Mutating a nanobody against a fungal acylphosphatase

The surface this nanobody covers is mostly helical: two stretches of helix and a little adjoining loop, with aromatic, small aliphatic and charged side chains on display. The target is an acylphosphatase from Phanerochaetaceae, possibly just one domain of the protein.

Target sequence: MALKSIEFSVSGLVQGVGYRYFVKGVARAEGLVGWVKNDPAGHVIGMAQGDGTAVETLKRELSIGPQHAKVTKVEVKSETSIDRLQFSSFNITY

Starting nanobody (VHH): QVQLQESGGGLVQPGGSLRLSCTASESLSSIYLMGWYRQISGKERELVARIYIRDGSTDYSDSVKGRFTITRDNTKNTVYLQMNSLKRGDTAVYYCNAYAFIGLELYEIWGQGTQVTVSS

Modelled complex:
Amino acid sequence: MALKSIEFSVSGLVQGVGYRYFVKGVARAEGLVGWVKNDPAGHVIGMAQGDGTAVETLKRELSIGPQHAKVTKVEVKSETSIDRLQFSSFNITY
Amino acid sequence: QVQLQESGGGLVQPGGSLRLSCTASESLSSIYLMGWYRQISGKERELVARIYIRDGSTDYSDSVKGRFTITRDNTKNTVYLQMNSLKRGDTAVYYCNAYAFIGLELYEIWGQGTQVTVSS
Repeated sequence: MALKSIEFSVSGLVQGVGYRYFVKGVARAEGLVGWVKNDPAGHVIGMAQGDGTAVETLKRELSIGPQHAKVTKVEVKSETSIDRLQFSSFNITY
Repeated sequence: QVQLQESGGGLVQPGGSLRLSCTASESLSSIYLMGWYRQISGKERELVARIYIRDGSTDYSDSVKGRFTITRDNTKNTVYLQMNSLKRGDTAVYYCNAYAFIGLELYEIWGQGTQVTVSS
């Protein structure tokens, strides 16, 4: 399966509800690398890279979120094929 | 803290079947993903099968597709691996694995492993 890279932005009640920890956990369980953070506008944004099937799983999970989140929109800002991973792990950044 | 208990390993002839069980110490409702990895002697631990607890969807490694089936029983907090048409190459220690929520965070948890030996 080809490697994919996505950039995403998640809108809704997504900050202060454990959303970034949820994303980190899912990403690591799926073998994805990259990062996730809160932005000043109240969104959760990030980048994830890995197997295309794993990326599709992350997209699905982003629309759900953890128990107390209320996701209103998941925007995939870019989705590209890549030749190699550009990160060594998946981390919350600030 | 969630703990995982495996059972069902043992010795079986080629072509035979075994069913592995993995019981979680807490309700499966806190578990995102649960499944089985194996370690063949001299090799790194590899995925065998896993199941997403929310919707029941499954992933299998290519080496076991069509022969192994992963299922769940939420009332018993248990995941099963039915292994059919076993081959000598399936000999390994099989580890239950789960990703479970503890509070807001998702943690990886491993069982202690159960030996499966396929020998003529």

Positions are counted sequentially along each chain, not by an antibody numbering scheme. Structures and binding changes all come from a model's assessment of each interface, and none is measured. Each variant is built on the incumbent, the best design so far, and compared with it.

1. The first mutation is L to I at position 106 in CDR3, where the leucine rests on target G25. Predicted binding is much stronger, and the variant becomes the incumbent. I106 still covers G25, and binder F101 now reaches it too. Glycine leaves an open patch on a helix, and the beta-branched isoleucine may let the two binder residues share it more snugly.

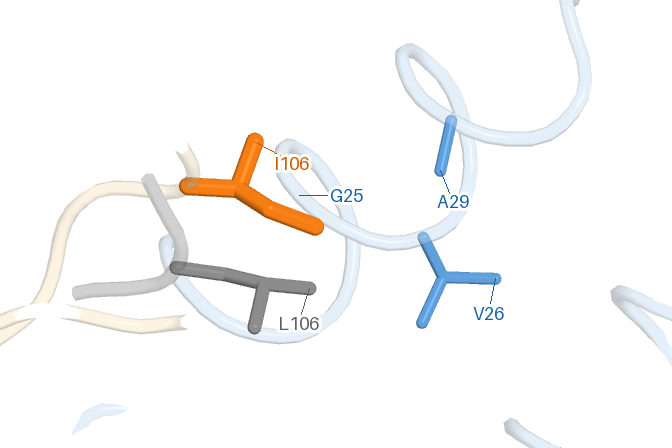
L to I at position 106 beside target G25, V26 and A29, with the old side chain gray, the new one orange and target residues blue. In every panel, a dashed line is a polar contact in that particular model; the description keeps to bonds found in a majority of the models.

2. In CDR2, R54 forms a salt bridge with target E61 and leans on I64. With R to M at position 54, the variant is far inferior by the score, and the model cannot place it reliably. Methionine keeps a long, greasy chain but cannot pair with a carboxylate, which suggests that hydrophobic contact alone is not enough here.

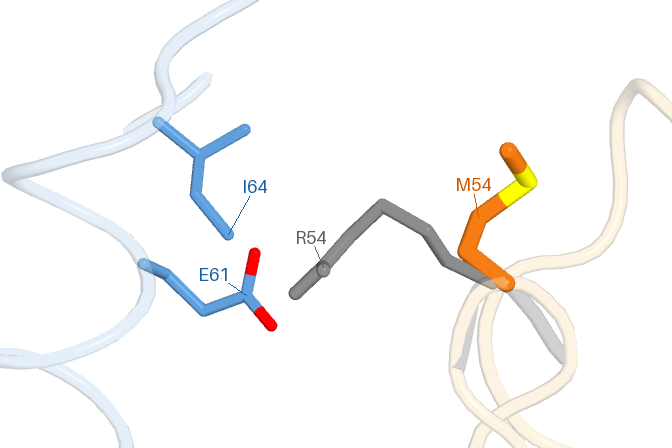
R to M at position 54, overlaid on the earlier pose, near target E61 and I64.

3. Next is Y to W at position 99, a CDR3 residue lying against target A29. This is predicted to be helpful and is carried forward. The tryptophan spans both R28 and A29, while binder I106 gains packing and a backbone hydrogen bond with R28. The broader ring probably covers more of the helix and helps seat the loop.

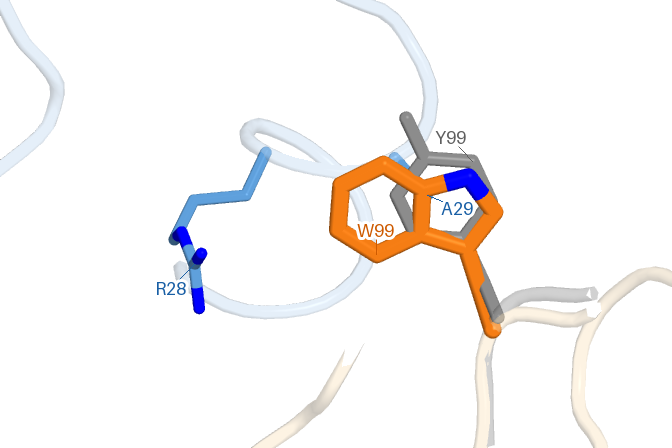
Y to W at position 99, with target R28 and A29.

4. I106, now touching target G25 and R28, is the site of I to H at position 106. The variant underperforms badly in silico and has no dependable binding mode. A flat, polar imidazole is presumably a poor substitute for a compact aliphatic group pressed against a helix.

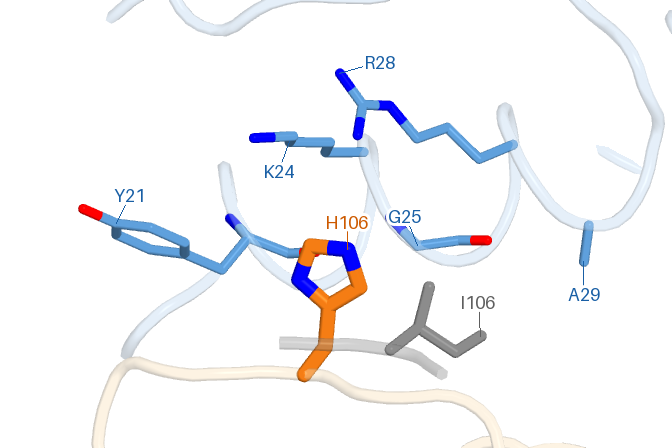
I to H at position 106, with target Y21, K24, G25, R28 and A29.

5. This variant pairs Y to D at position 32 with L to F at position 104. Y32, in CDR1, contacts target V26, A29 and E61 and hydrogen-bonds to E30, while L104 sits on Y21. Predicted binding is much weaker, with no trustworthy pose. An aspartate between two glutamates is a plausible culprit, but its effect cannot be separated from the phenylalanine's.

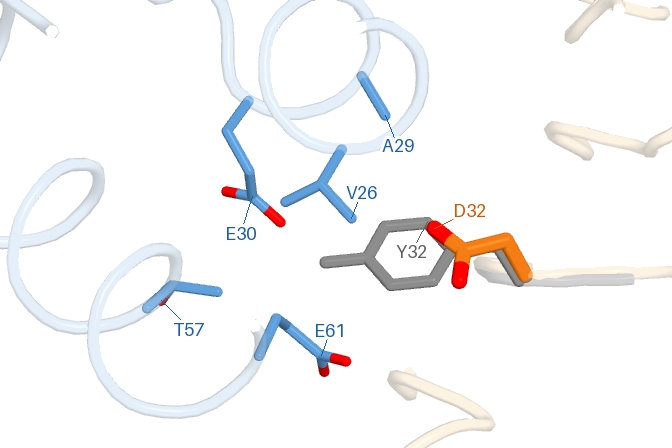
Y to D at position 32, overlaid on the earlier pose, among target V26, A29, E30, T57 and E61.

6. Two tyrosines change together: Y to T at position 32 and Y to I at position 52. Both hydrogen-bond to target E30, and Y52 also packs against E30 and T57. The pair comes out far behind in the prediction, and the docking is uncertain. Losing two rings and two long-reaching donors probably leaves E30 poorly supported, though each mutation's share is unknown.

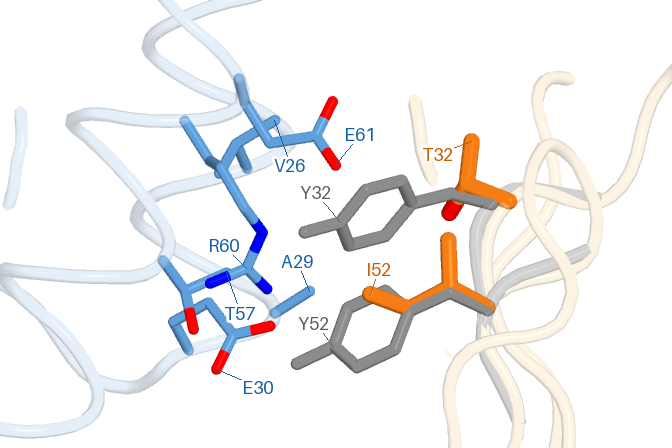
Y to T at position 32 and Y to I at position 52, overlaid on the earlier pose, near target V26, E30, T57 and E61.

7. R to K at position 54 puts a different cation in place of the arginine that engages target E61 and I64. It is predicted to be very harmful. The lysine only grazes I64 and makes no salt bridge. Positive charge alone seems insufficient, perhaps because the guanidinium's reach and geometry are needed to meet E61.

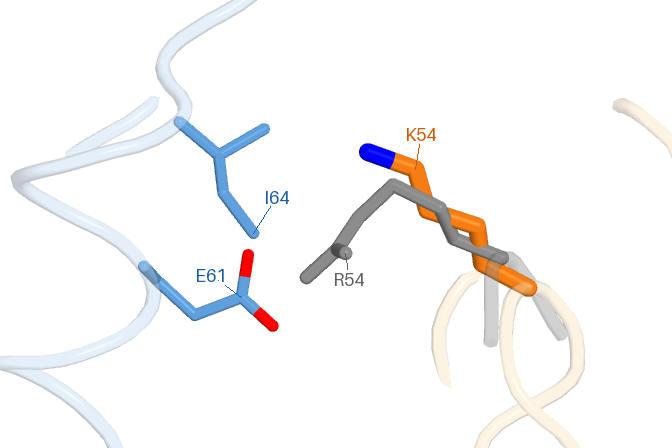
R to K at position 54, with target E61 and I64.

8. Here R to N at position 54 accompanies I to Q at position 106, replacing the partners of target E61 and I64 in one loop and of G25 and R28 in another. The variant is far inferior by the score, and no convincing complex emerges. A lost salt bridge and a polar amide over G25 could both contribute.

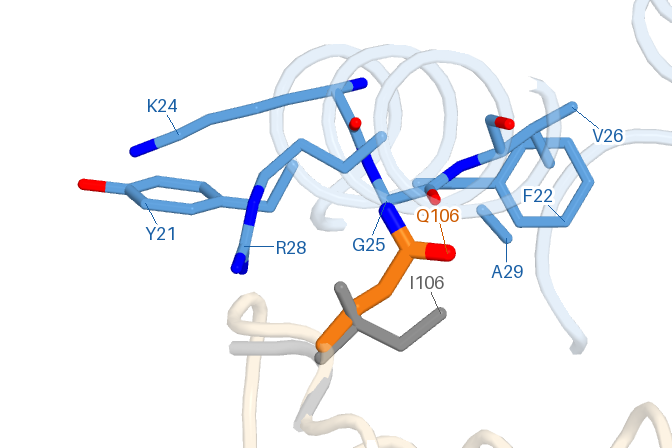
I to Q at position 106, overlaid on the earlier pose, near target Y21, G25, V26 and R28.

9. Y to W at position 32 and I to F at position 106 enlarge the residues that hydrogen-bond to target E30 and cover G25 and R28, respectively. Predicted binding is much weaker. W32 keeps the tyrosine's packing but bonds to E61 instead, and F106 lies on G25 and V26, without R28. Binder F101 trades G25 for P66, while L104 and E105 both leave Y21. The added bulk appears to unseat CDR3, though neither mutation is isolated here.

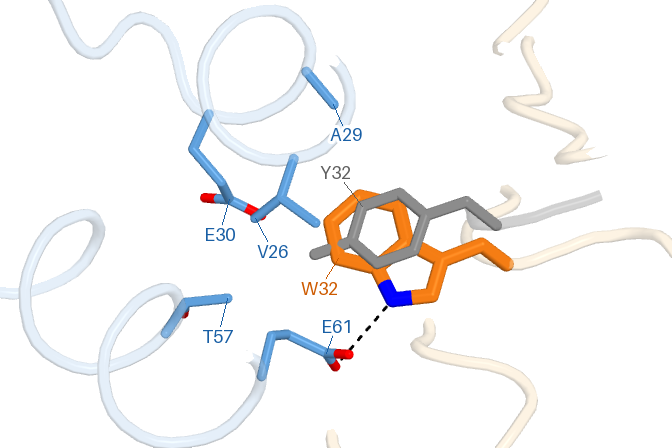
Y to W at position 32, with target V26, A29, E30, T57 and E61.

10. D55 in CDR2 has no persistent contact with the target. Changing D to T at position 55 is predicted to be harmless but no real help, so the incumbent stays. The threonine brushes target I64, and binder R54 adds a hydrogen bond to the G65 backbone. These peripheral contacts apparently count for little.

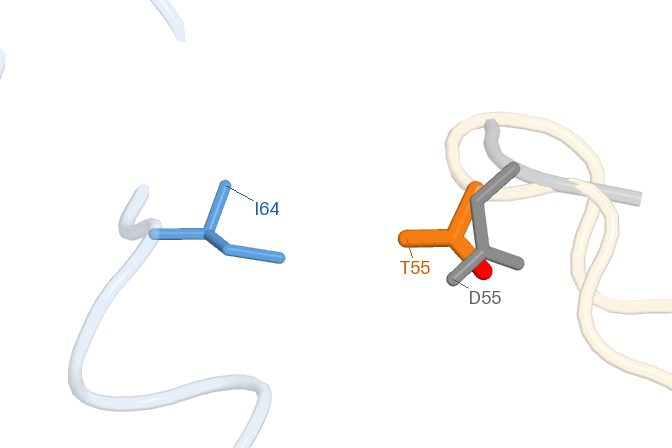
D to T at position 55, beside target I64.

11. R to Y at position 50 replaces the CDR2 arginine that forms a salt bridge with target E30. The variant comes out behind in the prediction. The tyrosine finds no lasting contact, so the likely cost is an ion pair given up with nothing in return.

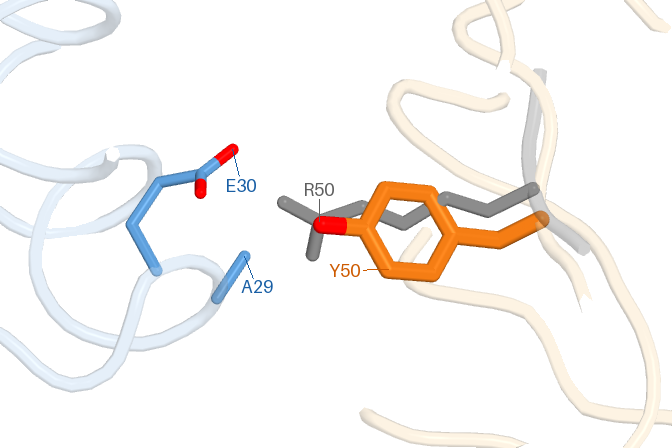
R to Y at position 50, with target A29 and E30.

12. R to N at position 50 is combined with F to E at position 101. The arginine pairs with target E30, and the phenylalanine rests on F22 and G25. This variant underperforms heavily in silico, and its placement is unreliable. Beyond the missing salt bridge, a carboxylate probably suits that nonpolar patch poorly, but position 101 is not tested alone.

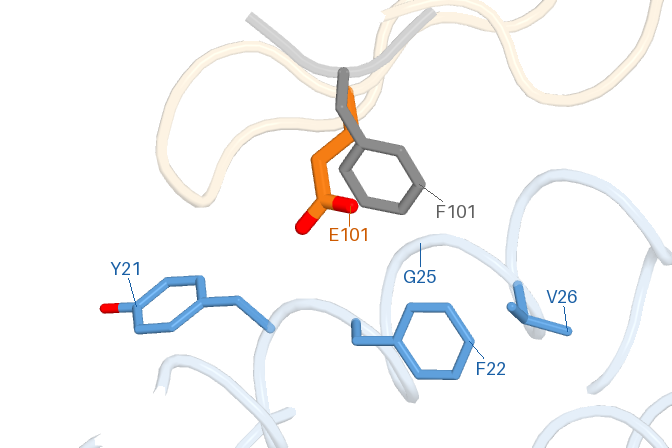
F to E at position 101, overlaid on the earlier pose, near target Y21, F22, G25 and V26.

13. Y to A at position 52 trims the side chain that hydrogen-bonds to target E30 and packs against it and T57. Predicted binding is weaker. Alanine keeps no regular contact with the target, suggesting that this position needs enough length to reach the helices.

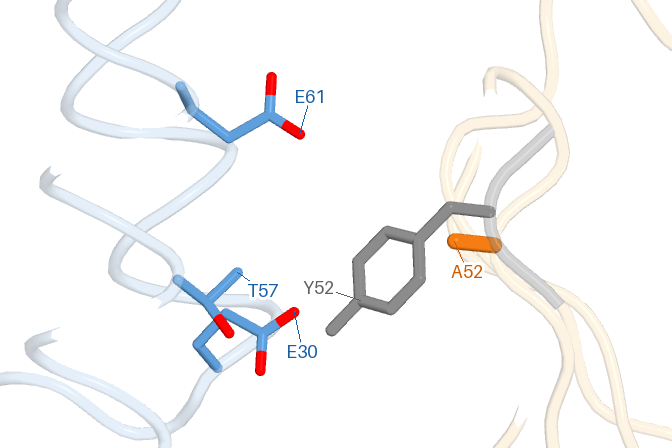
Y to A at position 52, with target E30, T57 and E61.

14. R to P at position 54 comes with L to T at position 104, changing the residues on target E61 and I64 and on Y21. Together they are predicted to be very harmful, and the model settles on no credible pose. Proline cannot donate a hydrogen bond and may distort CDR2, while threonine offers Y21 less nonpolar surface. Either could matter.

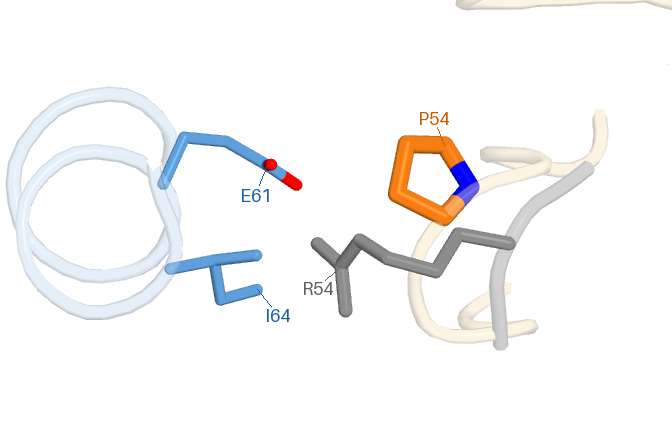
R to P at position 54, with target E61 and I64.

15. R to T at position 54 puts a short hydroxyl side chain where arginine meets target E61 and I64. The variant is inferior by the score. T54 hydrogen-bonds to E61 and packs against both residues. Binder D55 gains a salt bridge with R60 and contact with I64, but also approaches the like-charged E61. Keeping a polar link to E61 may explain why the loss is smaller than with methionine or lysine.

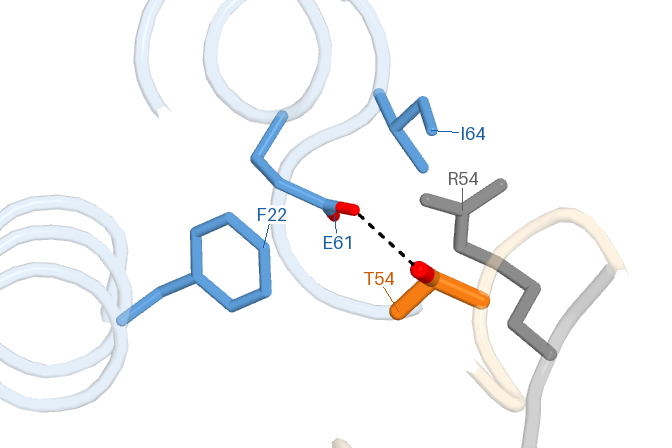
R to T at position 54, with target F22, E61 and I64.

16. This variant has L to I at position 33 and Y to R at position 52. L33, in CDR1, only skims target A29 and E30, while Y52 bonds to E30 and packs against it and T57. It outperforms the incumbent in silico, and both mutations are kept. I33 remains marginal, whereas R52 forms a salt bridge with E30 and retains T57. Binder Y32 adds packing on E30, and R50 bonds to the A29 backbone. The new ion pair may outweigh two like-charge approaches, R52 to target R60 and D55 to target E61, but neither mutation can be credited alone.

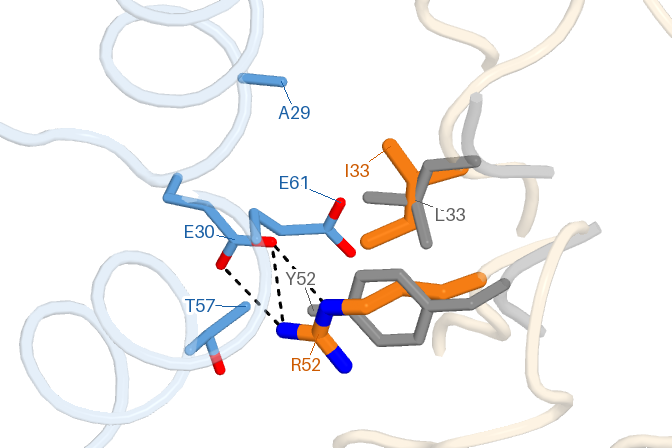
Y to R at position 52 and L to I at position 33, with target A29, E30, T57 and E61.

17. Y to W at position 32 is now tried alone, replacing a tyrosine that touches target V26, A29, E30 and E61 and hydrogen-bonds to E30. It comes out far behind in the prediction. The indole again bonds to E61, and the pose shifts. Binder R52 leaves E30 and T57 for E61 and R60, while R50 loses the A29 backbone and R54 gains that of G65. Tyrosine's size and hydroxyl seem to keep the network centered on E30.

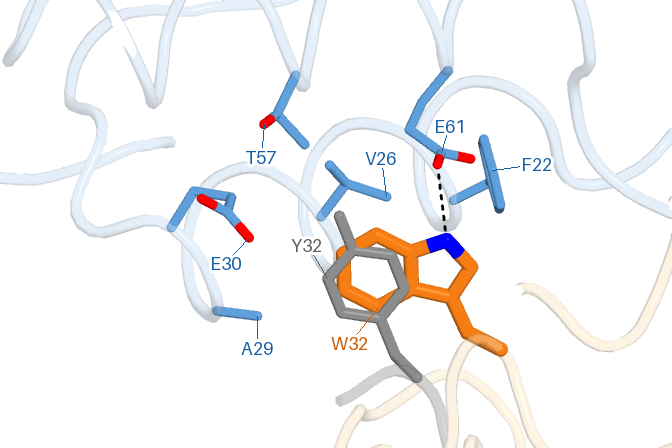
Y to W at position 32, with target F22, V26, A29, E30, T57 and E61.

18. R to N at position 54, on its own, replaces the arginine contacting target E61 and I64. Predicted binding is weaker. N54 hydrogen-bonds to E61 but misses I64, and binder S57 picks up a hydrogen bond to target R60. As with threonine, a neutral link appears to replace the salt bridge only in part.

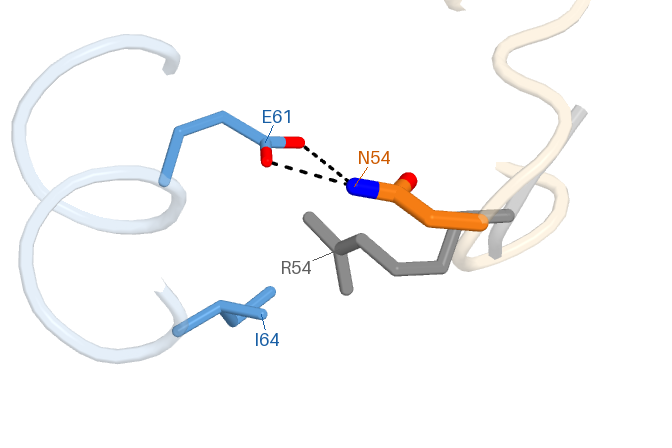
R to N at position 54, with target E61 and I64.

19. I to L at position 106 restores the starting residue where isoleucine covers target G25 and R28 and bonds to R28 through its backbone. The reversal is predicted to be harmful. Leucine lies on G25 and V26 and loses R28, and binder F101 comes off G25. L104 gains target G18 and the like-charge approaches of R52 and D55 disappear, without making up the difference. Branching position seems to govern how CDR3 sits.

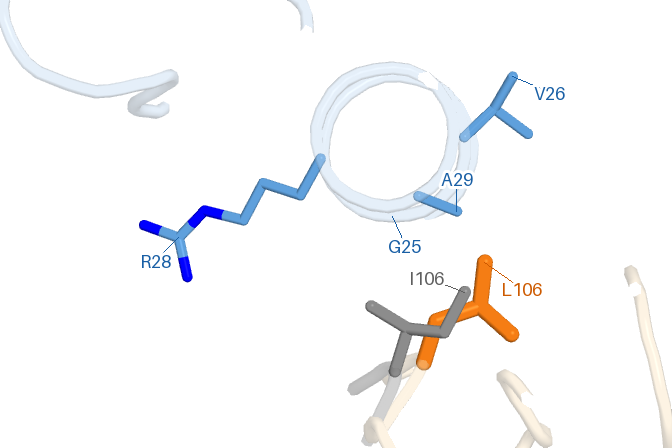
I to L at position 106, with target G25, V26, R28 and A29.

The best design overall is variant 16, carrying I33, R52, W99 and I106. It is far superior to the start by the score, and its interface is modelled with confidence.

Final sequence: QVQLQESGGGLVQPGGSLRLSCTASESLSSIYIMGWYRQISGKERELVARIRIRDGSTDYSDSVKGRFTITRDNTKNTVYLQMNSLKRGDTAVYYCNAWAFIGLEIYEIWGQGTQVTVSS

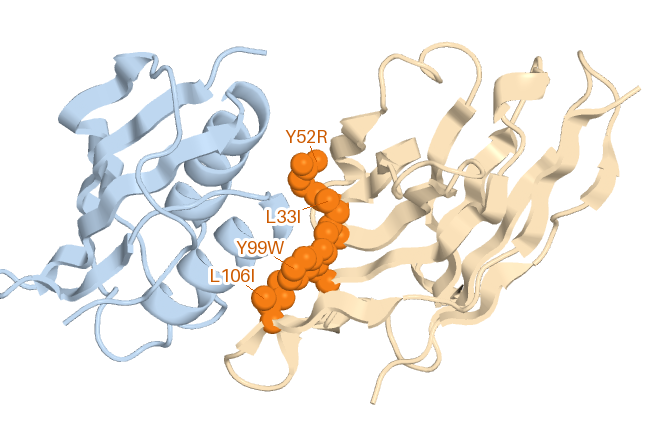
The whole final complex, with the target pale blue, the binder pale orange and side chains that differ from the start as orange spheres.

For this target, the predictions favor long cationic side chains facing the two glutamates: binder R50 and R52 at E30, and R54 at E61 and I64. Y32 lies between the glutamates, with its ring on target V26 and A29 and its hydroxyl on E30. Along the target helix from Y21 to A29, they favor closely fitted nonpolar groups, namely isoleucine at 106 over G25 and R28 and tryptophan at 99 over R28 and A29. Binder F101 on F22 and G25 and L104 on Y21 complete that patch, although neither is tested separately. At the edge, binder E105 pairs with target K24, and position 55 tolerates threonine.

The predictions argue against replacing R54, even with lysine, against tryptophan at 32, and against giving up the reach to E30 from 50 or 52. At 106, leucine and histidine both fall short of isoleucine, as do the double variants carrying glutamine or phenylalanine.